# Exploring substitutions in a minibinder against an RCK C-terminal domain-containing protein

The starting design is an 81-residue helical minibinder that has no reliably modelled position on its target, an RCK C-terminal domain-containing protein from Aquificota.

Target sequence, possibly a single domain of the protein: MKRVGATEVVPQDVIGATRMASYIIHPAVVNFLDLLQHSGDFALKLEEVVVPEDSHFCGRILKEIKIPSKTGAIVIGIKRKDGEFIISPTSSQMILPGDILIVLGTKENIEKLKEYIKESQKVEK

Starting binder sequence: GPSEIDEDFELILKIIKNIAVQFLEIFIDEDGEEIPPPEKFSSLQDVIDILKNSKNPQAAPYAPLLAELVPEAEELVAELS

Computed backbone of the complex, before any changes:
């Protein structure tokens, strides 16, 4: 690992796969996520939602943010700013600036999430 | 090989369980009922039953989805055993 640093070249045509390997390194998991999106008449979608750097989500864990109860959307994964992908994060997972949330929900759920992530933090003890 | 397939199936089951846990969060905050963590449930079917009986209309899209996925996940786990 340390000995292959600066001279190693990442294949450019696999950069899409490298980025997608952040969250698509398991073909069966990708197929399952596609199944979730196309199941029946439920109008559920998988979408990417970017966490703004000034969002009140930053520095909080999913359990504190309560995305499902506030929006109806469900977090399937988190793509870190550095490219790491966290599949099926637990409720203890902390959200960081520049995270991309991979979410499942109706169009209305996801619109609510986009509003919630940008809300000003008013009063919280 | 077969061990890599087993790992992918276990990841899928983990995703299904995580989805179910988040559905319980919807119930707790909106209905005012405390629902125990999923590790205290006997089966994922218990979660599906809770979703089917939820008064929260946002839960309705997820109950049929989980109902289709739970038997497939249980079969996959049994094959891995």

However reasonable they look, the structures and binding effects described here are computed, not measured. Each candidate is made from the best design so far and compared with it, and its substitutions are carried forward only if it does better.

## K14Y/Y62M

K14Y/Y62M is predicted to diminish binding. The binder trades a lysine for an aromatic ring in helix 1 and loses a ring in helix 3. Neither version has a dependable pose, so contacts cannot explain the result.

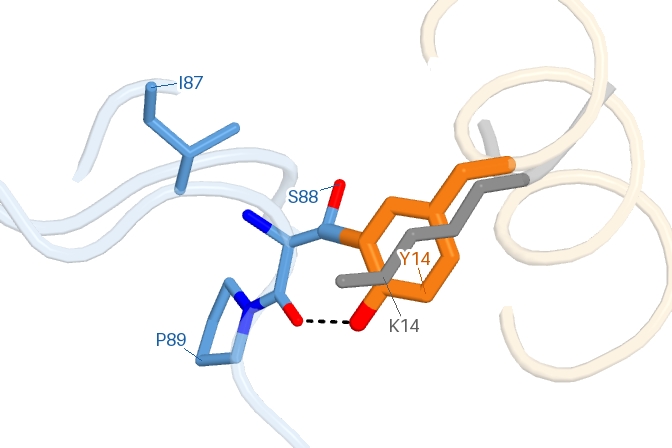
K14Y, with the old side chain in gray, the new one in orange, and target residues Ile87, Ser88 and Pro89 in blue. These views use one predicted model apiece and draw its polar contacts as dashes; a bond that most other predictions lack is treated as absent in the text.

## I15Y

I15Y is predicted to destabilize the complex. A branched aliphatic side chain in helix 1 becomes a larger aromatic one, but the binder's placement remains too uncertain to blame a particular clash.

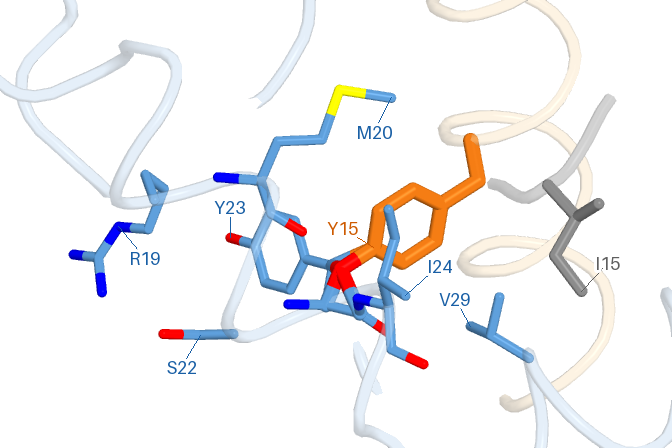
I15Y with target Tyr23, Ile24 and Val29, the old binder overlaid on the new pose.

## E25Y

With E25Y, predicted binding diminishes. Helix 1 gives up a negative charge for a ring that could bury surface, yet no clear interface emerges.

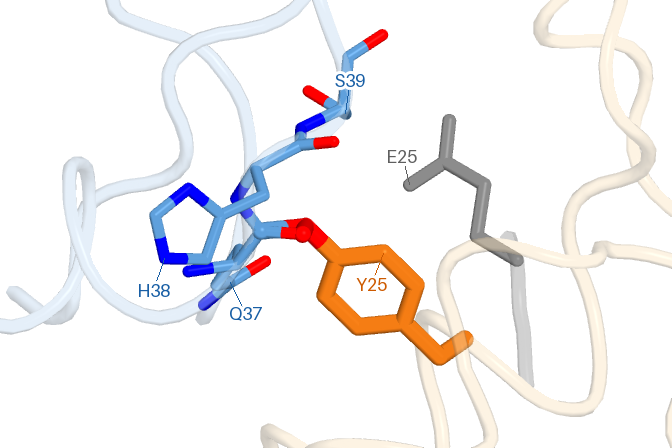
E25Y with target Gln37, His38 and Ser39, the old binder overlaid on the new pose.

## L11Q

L11Q is expected to destabilize the complex. Glutamine makes this part of helix 1 more polar, though there are no trustworthy contacts to show why that matters.

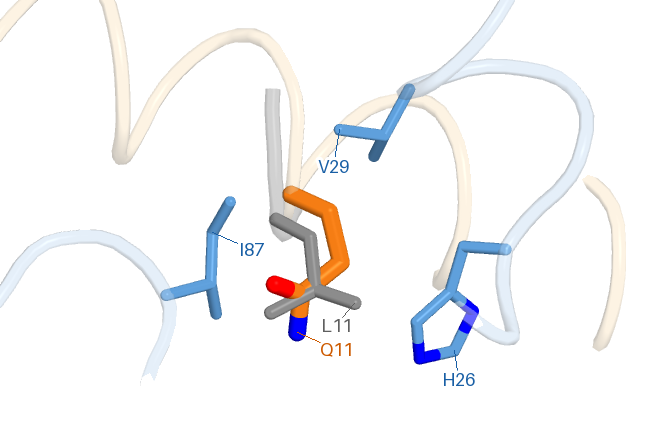
L11Q with target His26, Val29 and Ile87.

## E25Q/Q58R

Together, E25Q/Q58R are predicted to diminish binding. Both make the acidic binder less negative, but its pose stays unresolved and their effects cannot be separated.

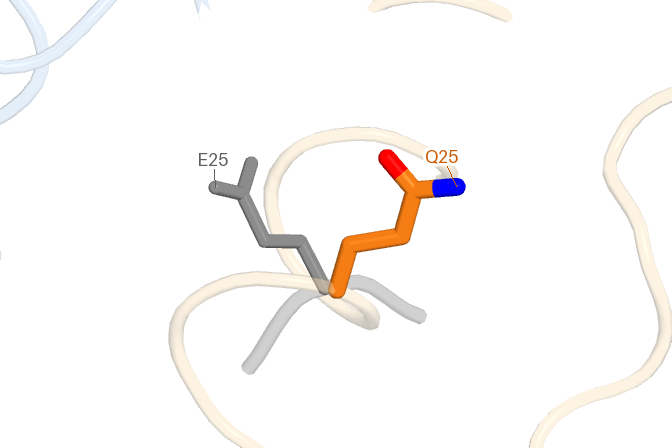
E25Q, the old binder overlaid on the new pose, with no target residue near enough to draw.

## I19F

The modelled complex is destabilized by I19F. Phenylalanine keeps this helix 1 position hydrophobic while changing its size and shape. Without a settled pose, the cause remains open.

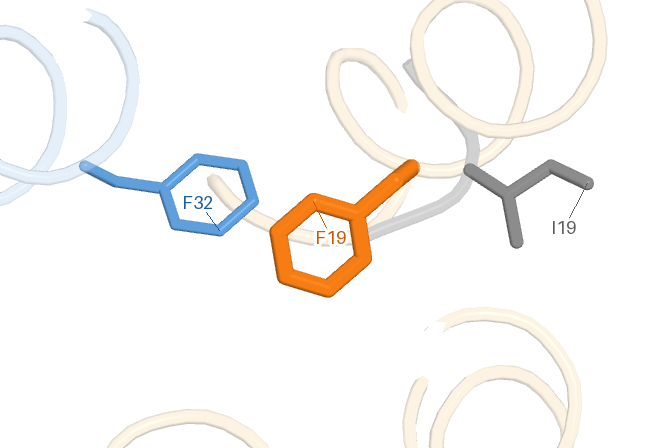
I19F with target Phe32, the old binder overlaid on the new pose.

## Q22I/E30L

Q22I/E30L is predicted to diminish binding. Two polar side chains in helix 1 become hydrophobic without giving the binder a definite site. The starting sequence remains the best design so far.

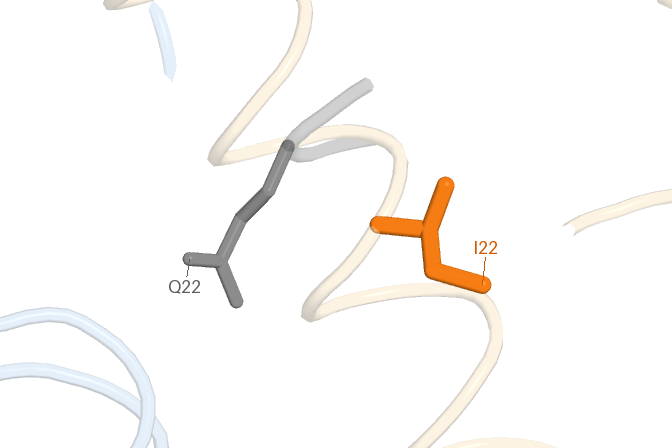
Q22I, the old binder overlaid on the new pose, with no target residue in drawing range.

## E68K/L80M

E68K/L80M is predicted to stabilize the complex greatly. The binder now has a well-defined pose, with helices 1 and 3 against the target. In helix 3, Met80 rests on target Pro27, Ala28 and Asn31, while Lys68 makes no consistent target contact.

Flexible methionine may fit this helical patch better than branched leucine. However, the charge reversal could help indirectly, and neither substitution is tested alone. Both are carried forward.

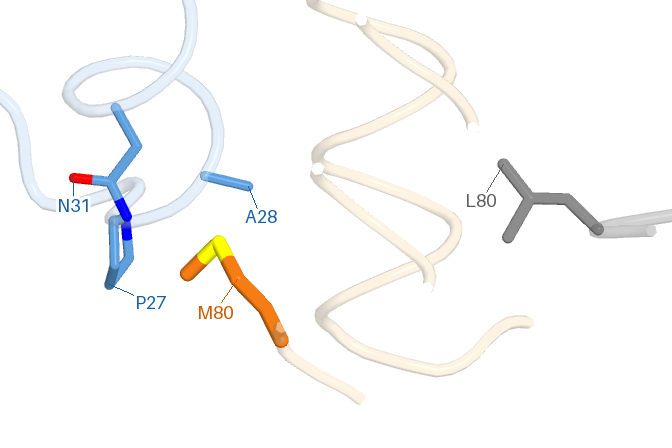
L80M with target Pro27, Ala28 and Asn31, the old binder overlaid on the new pose.

## E25L

E25L sharply diminishes predicted binding. The binder's Glu25 lies against target Pro68, and with leucine the pose becomes uncertain. Proline might seem a good partner for leucine, but this result and the earlier tyrosine suggest that the position favors a polar, perhaps acidic, side chain.

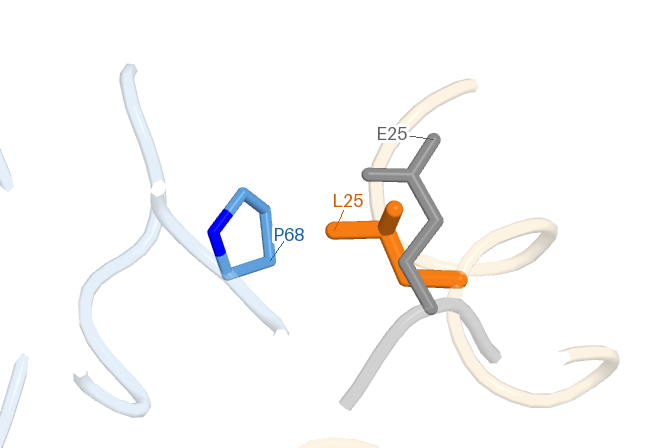
E25L with target Pro68, the candidate overlaid on the earlier pose.

## I26N

I26N is predicted to destabilize the complex severely. The binder's Ile26 nestles against target Pro68, Gly72 and Ile74, whereas the asparagine version cannot be placed reliably. An amide probably makes a poor cover for this largely nonpolar patch.

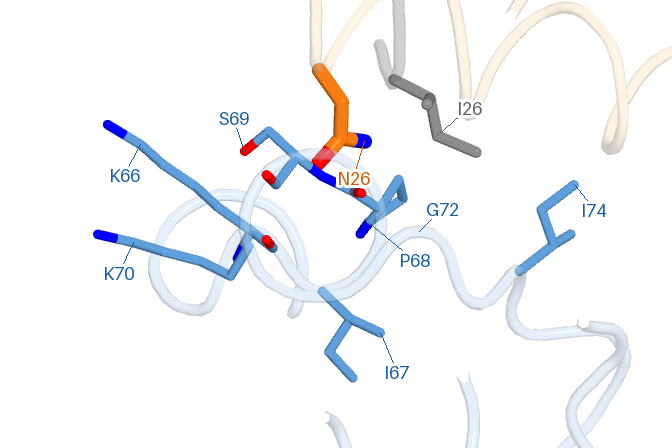
I26N with target Pro68, Gly72 and Ile74, the candidate overlaid on the earlier pose.

## Q22N

Binding is predicted to diminish greatly with Q22N. The binder's Gln22 touches target Pro68, Ile74 and Val75 and hydrogen-bonds to the Val75 backbone. Asparagine leaves no dependable pose. It keeps the amide but is one methylene shorter, so it may fail to reach the target strand.

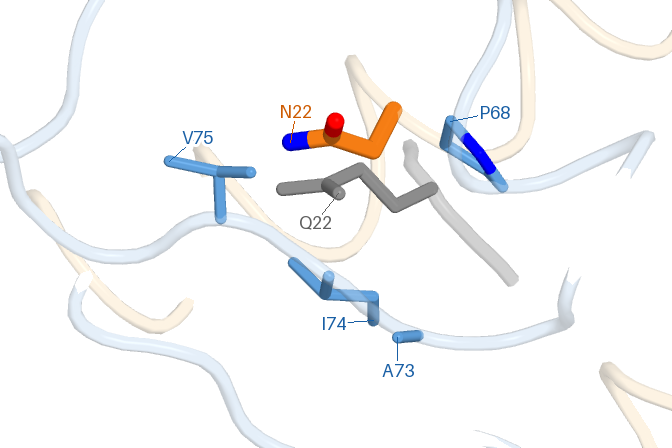
Q22N with target Pro68, Ala73, Ile74 and Val75.

## L11M/L65N

L11M/L65N is predicted to destabilize the complex. The binder's Met11 keeps leucine's contacts with target His26 and Val29 and adds Ile87, while its Asn65 still meets target Phe42. The contacts alone do not explain the decline. Setting a polar amide against that aromatic ring may be costly, but either substitution could be responsible.

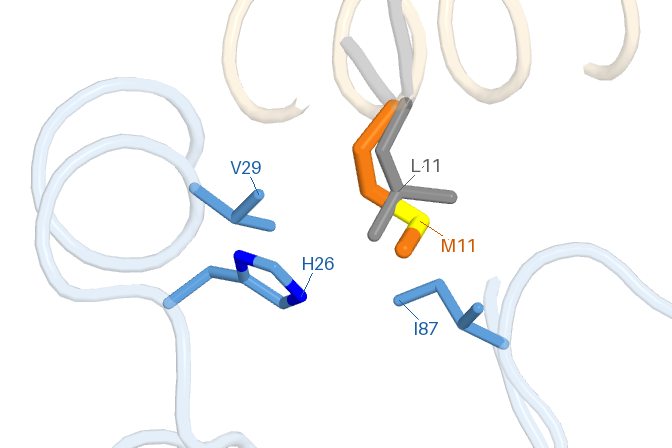
L11M with target His26, Val29 and Ile87.

## I12Q/Y62F

I12Q/Y62F strongly diminishes computed binding. Beforehand, the binder's Ile12 sits on target Ala28, Val29 and Phe32, and its Tyr62 on target Phe42. Afterwards the pose is unresolved. Glutamine plausibly disrupts the hydrophobic packing, although the lost tyrosine hydroxyl may also matter.

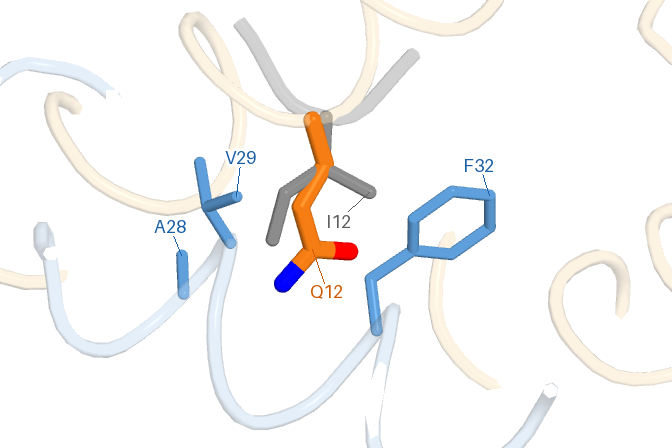
I12Q with target Ala28, Val29 and Phe32.

## N18Y/I26L

A large destabilization of the complex is predicted for N18Y/I26L. The binder's Asn18 touches target Ser88 and hydrogen-bonds to the Pro89 backbone, while its Ile26 covers target Pro68, Gly72 and Ile74. The candidate has no clear placement. Tyrosine may break the hydrogen bond, leucine's different branching may fit poorly, or both.

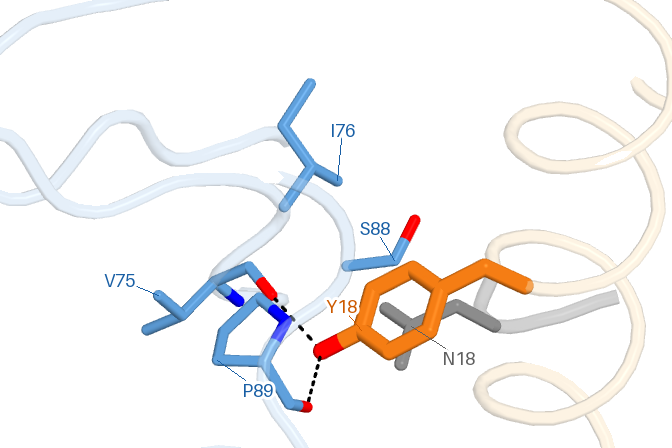
N18Y with target Val75, Ile76, Ser88 and Pro89.

## L65Y

L65Y is predicted to boost binding. In binder helix 3, Leu65 contacts only target Phe42. Tyrosine keeps that contact, reaches target Ser39 and Leu44, and hydrogen-bonds to the Leu36 backbone. Its ring seems to supply packing that the earlier asparagine could not, with a hydroxyl to anchor it.

Helix 1 gains contacts too: binder Ile15, Ile19 and Glu25 now meet target Leu33, Leu36 and Ser69, respectively. This candidate becomes the best design so far.

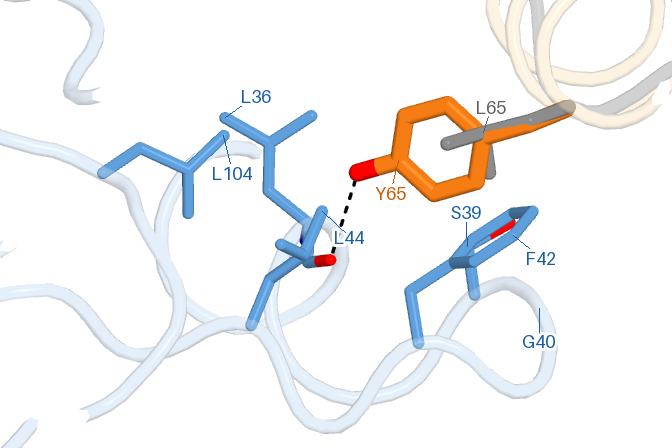
L65Y with target Leu36, Ser39, Phe42 and Leu44.

## A73E

A73E is expected to destabilize the complex greatly. The binder's small Ala73, in helix 3, lies against target Phe32, and glutamate leaves the pose in doubt. The likely difficulty is forcing a longer, charged group against a nonpolar ring.

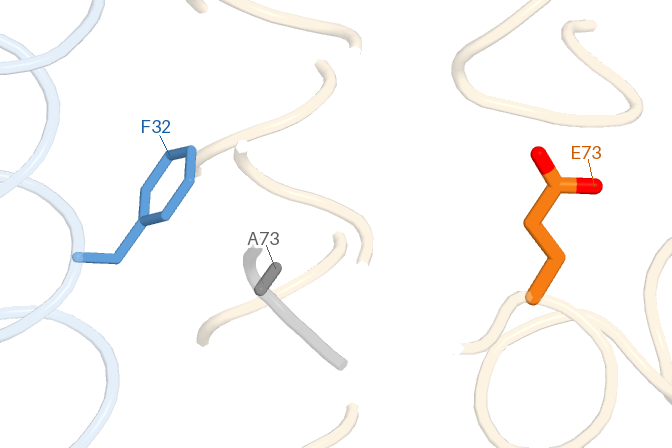
A73E with target Phe32, the candidate overlaid on the earlier pose.

## G32P/E72D

Predicted binding diminishes steeply with G32P/E72D. In binder helix 3, Asp72 keeps glutamate's contact with target Leu35 but loses its hydrogen bond to Ser39. The binder's Asp8 also loses its packing and hydrogen bond with target His26, and its hydrogen bond to the Ala28 backbone.

Binder position 32 lies in a loop and makes no lasting target contact in either form. Proline could still strain that loop, so the shorter acid cannot take all the blame.

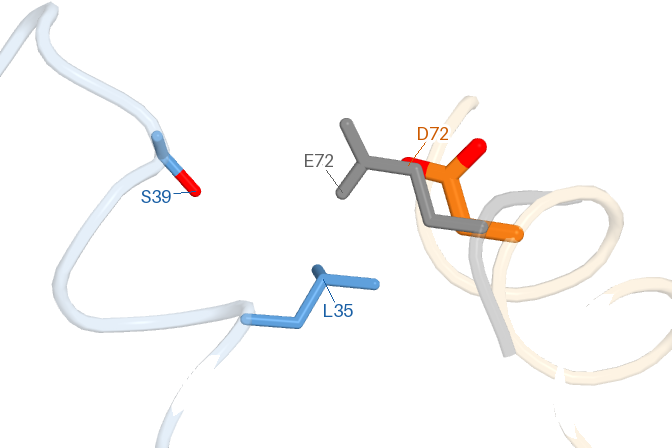
E72D with target Leu35 and Ser39.

## E72Y

E72Y is predicted to destabilize the complex. Tyrosine touches target Leu35 and Ser39 but does not reproduce glutamate's hydrogen bond to Ser39, and the binder's Asp8 again loses its bond to the target's Ala28 backbone. Both candidates altered at position 72 suggest that glutamate's reach and polar tip matter together.

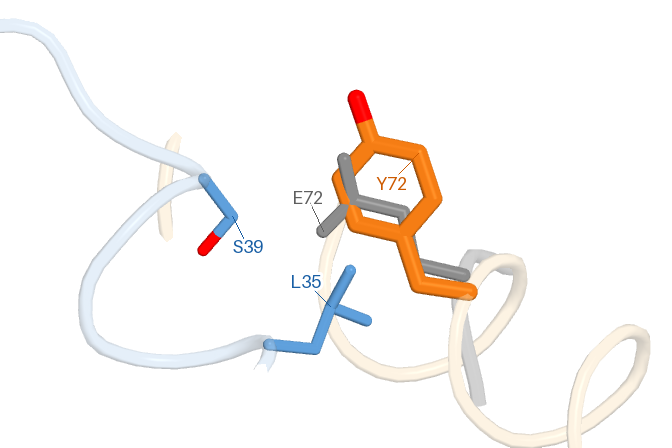
E72Y with target Leu35 and Ser39.

## The final design and what this target wants

The best design overall carries L65Y/E68K/L80M and is predicted to form a far more stable complex than the starting design, with a confidently modelled interface.

Final binder sequence: GPSEIDEDFELILKIIKNIAVQFLEIFIDEDGEEIPPPEKFSSLQDVIDILKNSKNPQAAPYAPYLAKLVPEAEELVAEMS

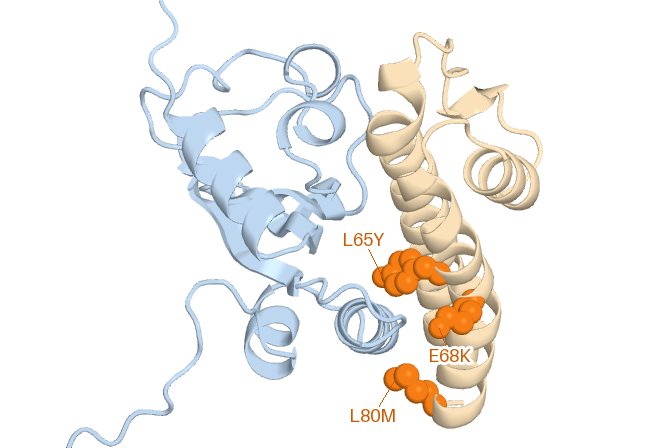
The whole final complex, with the target in pale blue, the binder in pale orange and the L65Y/E68K/L80M side chains as orange spheres.

The predictions favor a hydrophobic face built from two binder helices. On helix 1, Leu11, Ile12, Ile15 and Ile16 cover the target helix around Val29, Phe32 and Leu33, while binder Ile19, Phe23 and Ile26 gather around target Ile74. On helix 3, Leu69, a small Ala73 and Leu76 meet target Phe32, and binder Pro61 and Tyr62 meet target Phe42. Tyrosine is favored at binder position 65, where it combines packing with a backbone hydrogen bond. The binder's Met80 covers target Pro27 and Ala28, though its benefit is seen only together with Lys68.

Around this face, the models favor polar side chains of suitable length. Binder Asp8 hydrogen-bonds to target His26 and the Ala28 backbone. Binder Asn18 and Gln22 bond to the backbones of target Pro89 and Val75, and binder Glu25 and Glu72 to target Ser69 and Ser39, respectively.

The predictions argue against shortening the binder's Gln22, swapping its Glu25 or Glu72 for more hydrophobic residues, or putting polar or charged groups at its packing positions 26 and 73. Extra bulk looks most promising where it preserves existing contacts and adds a hydrogen bond.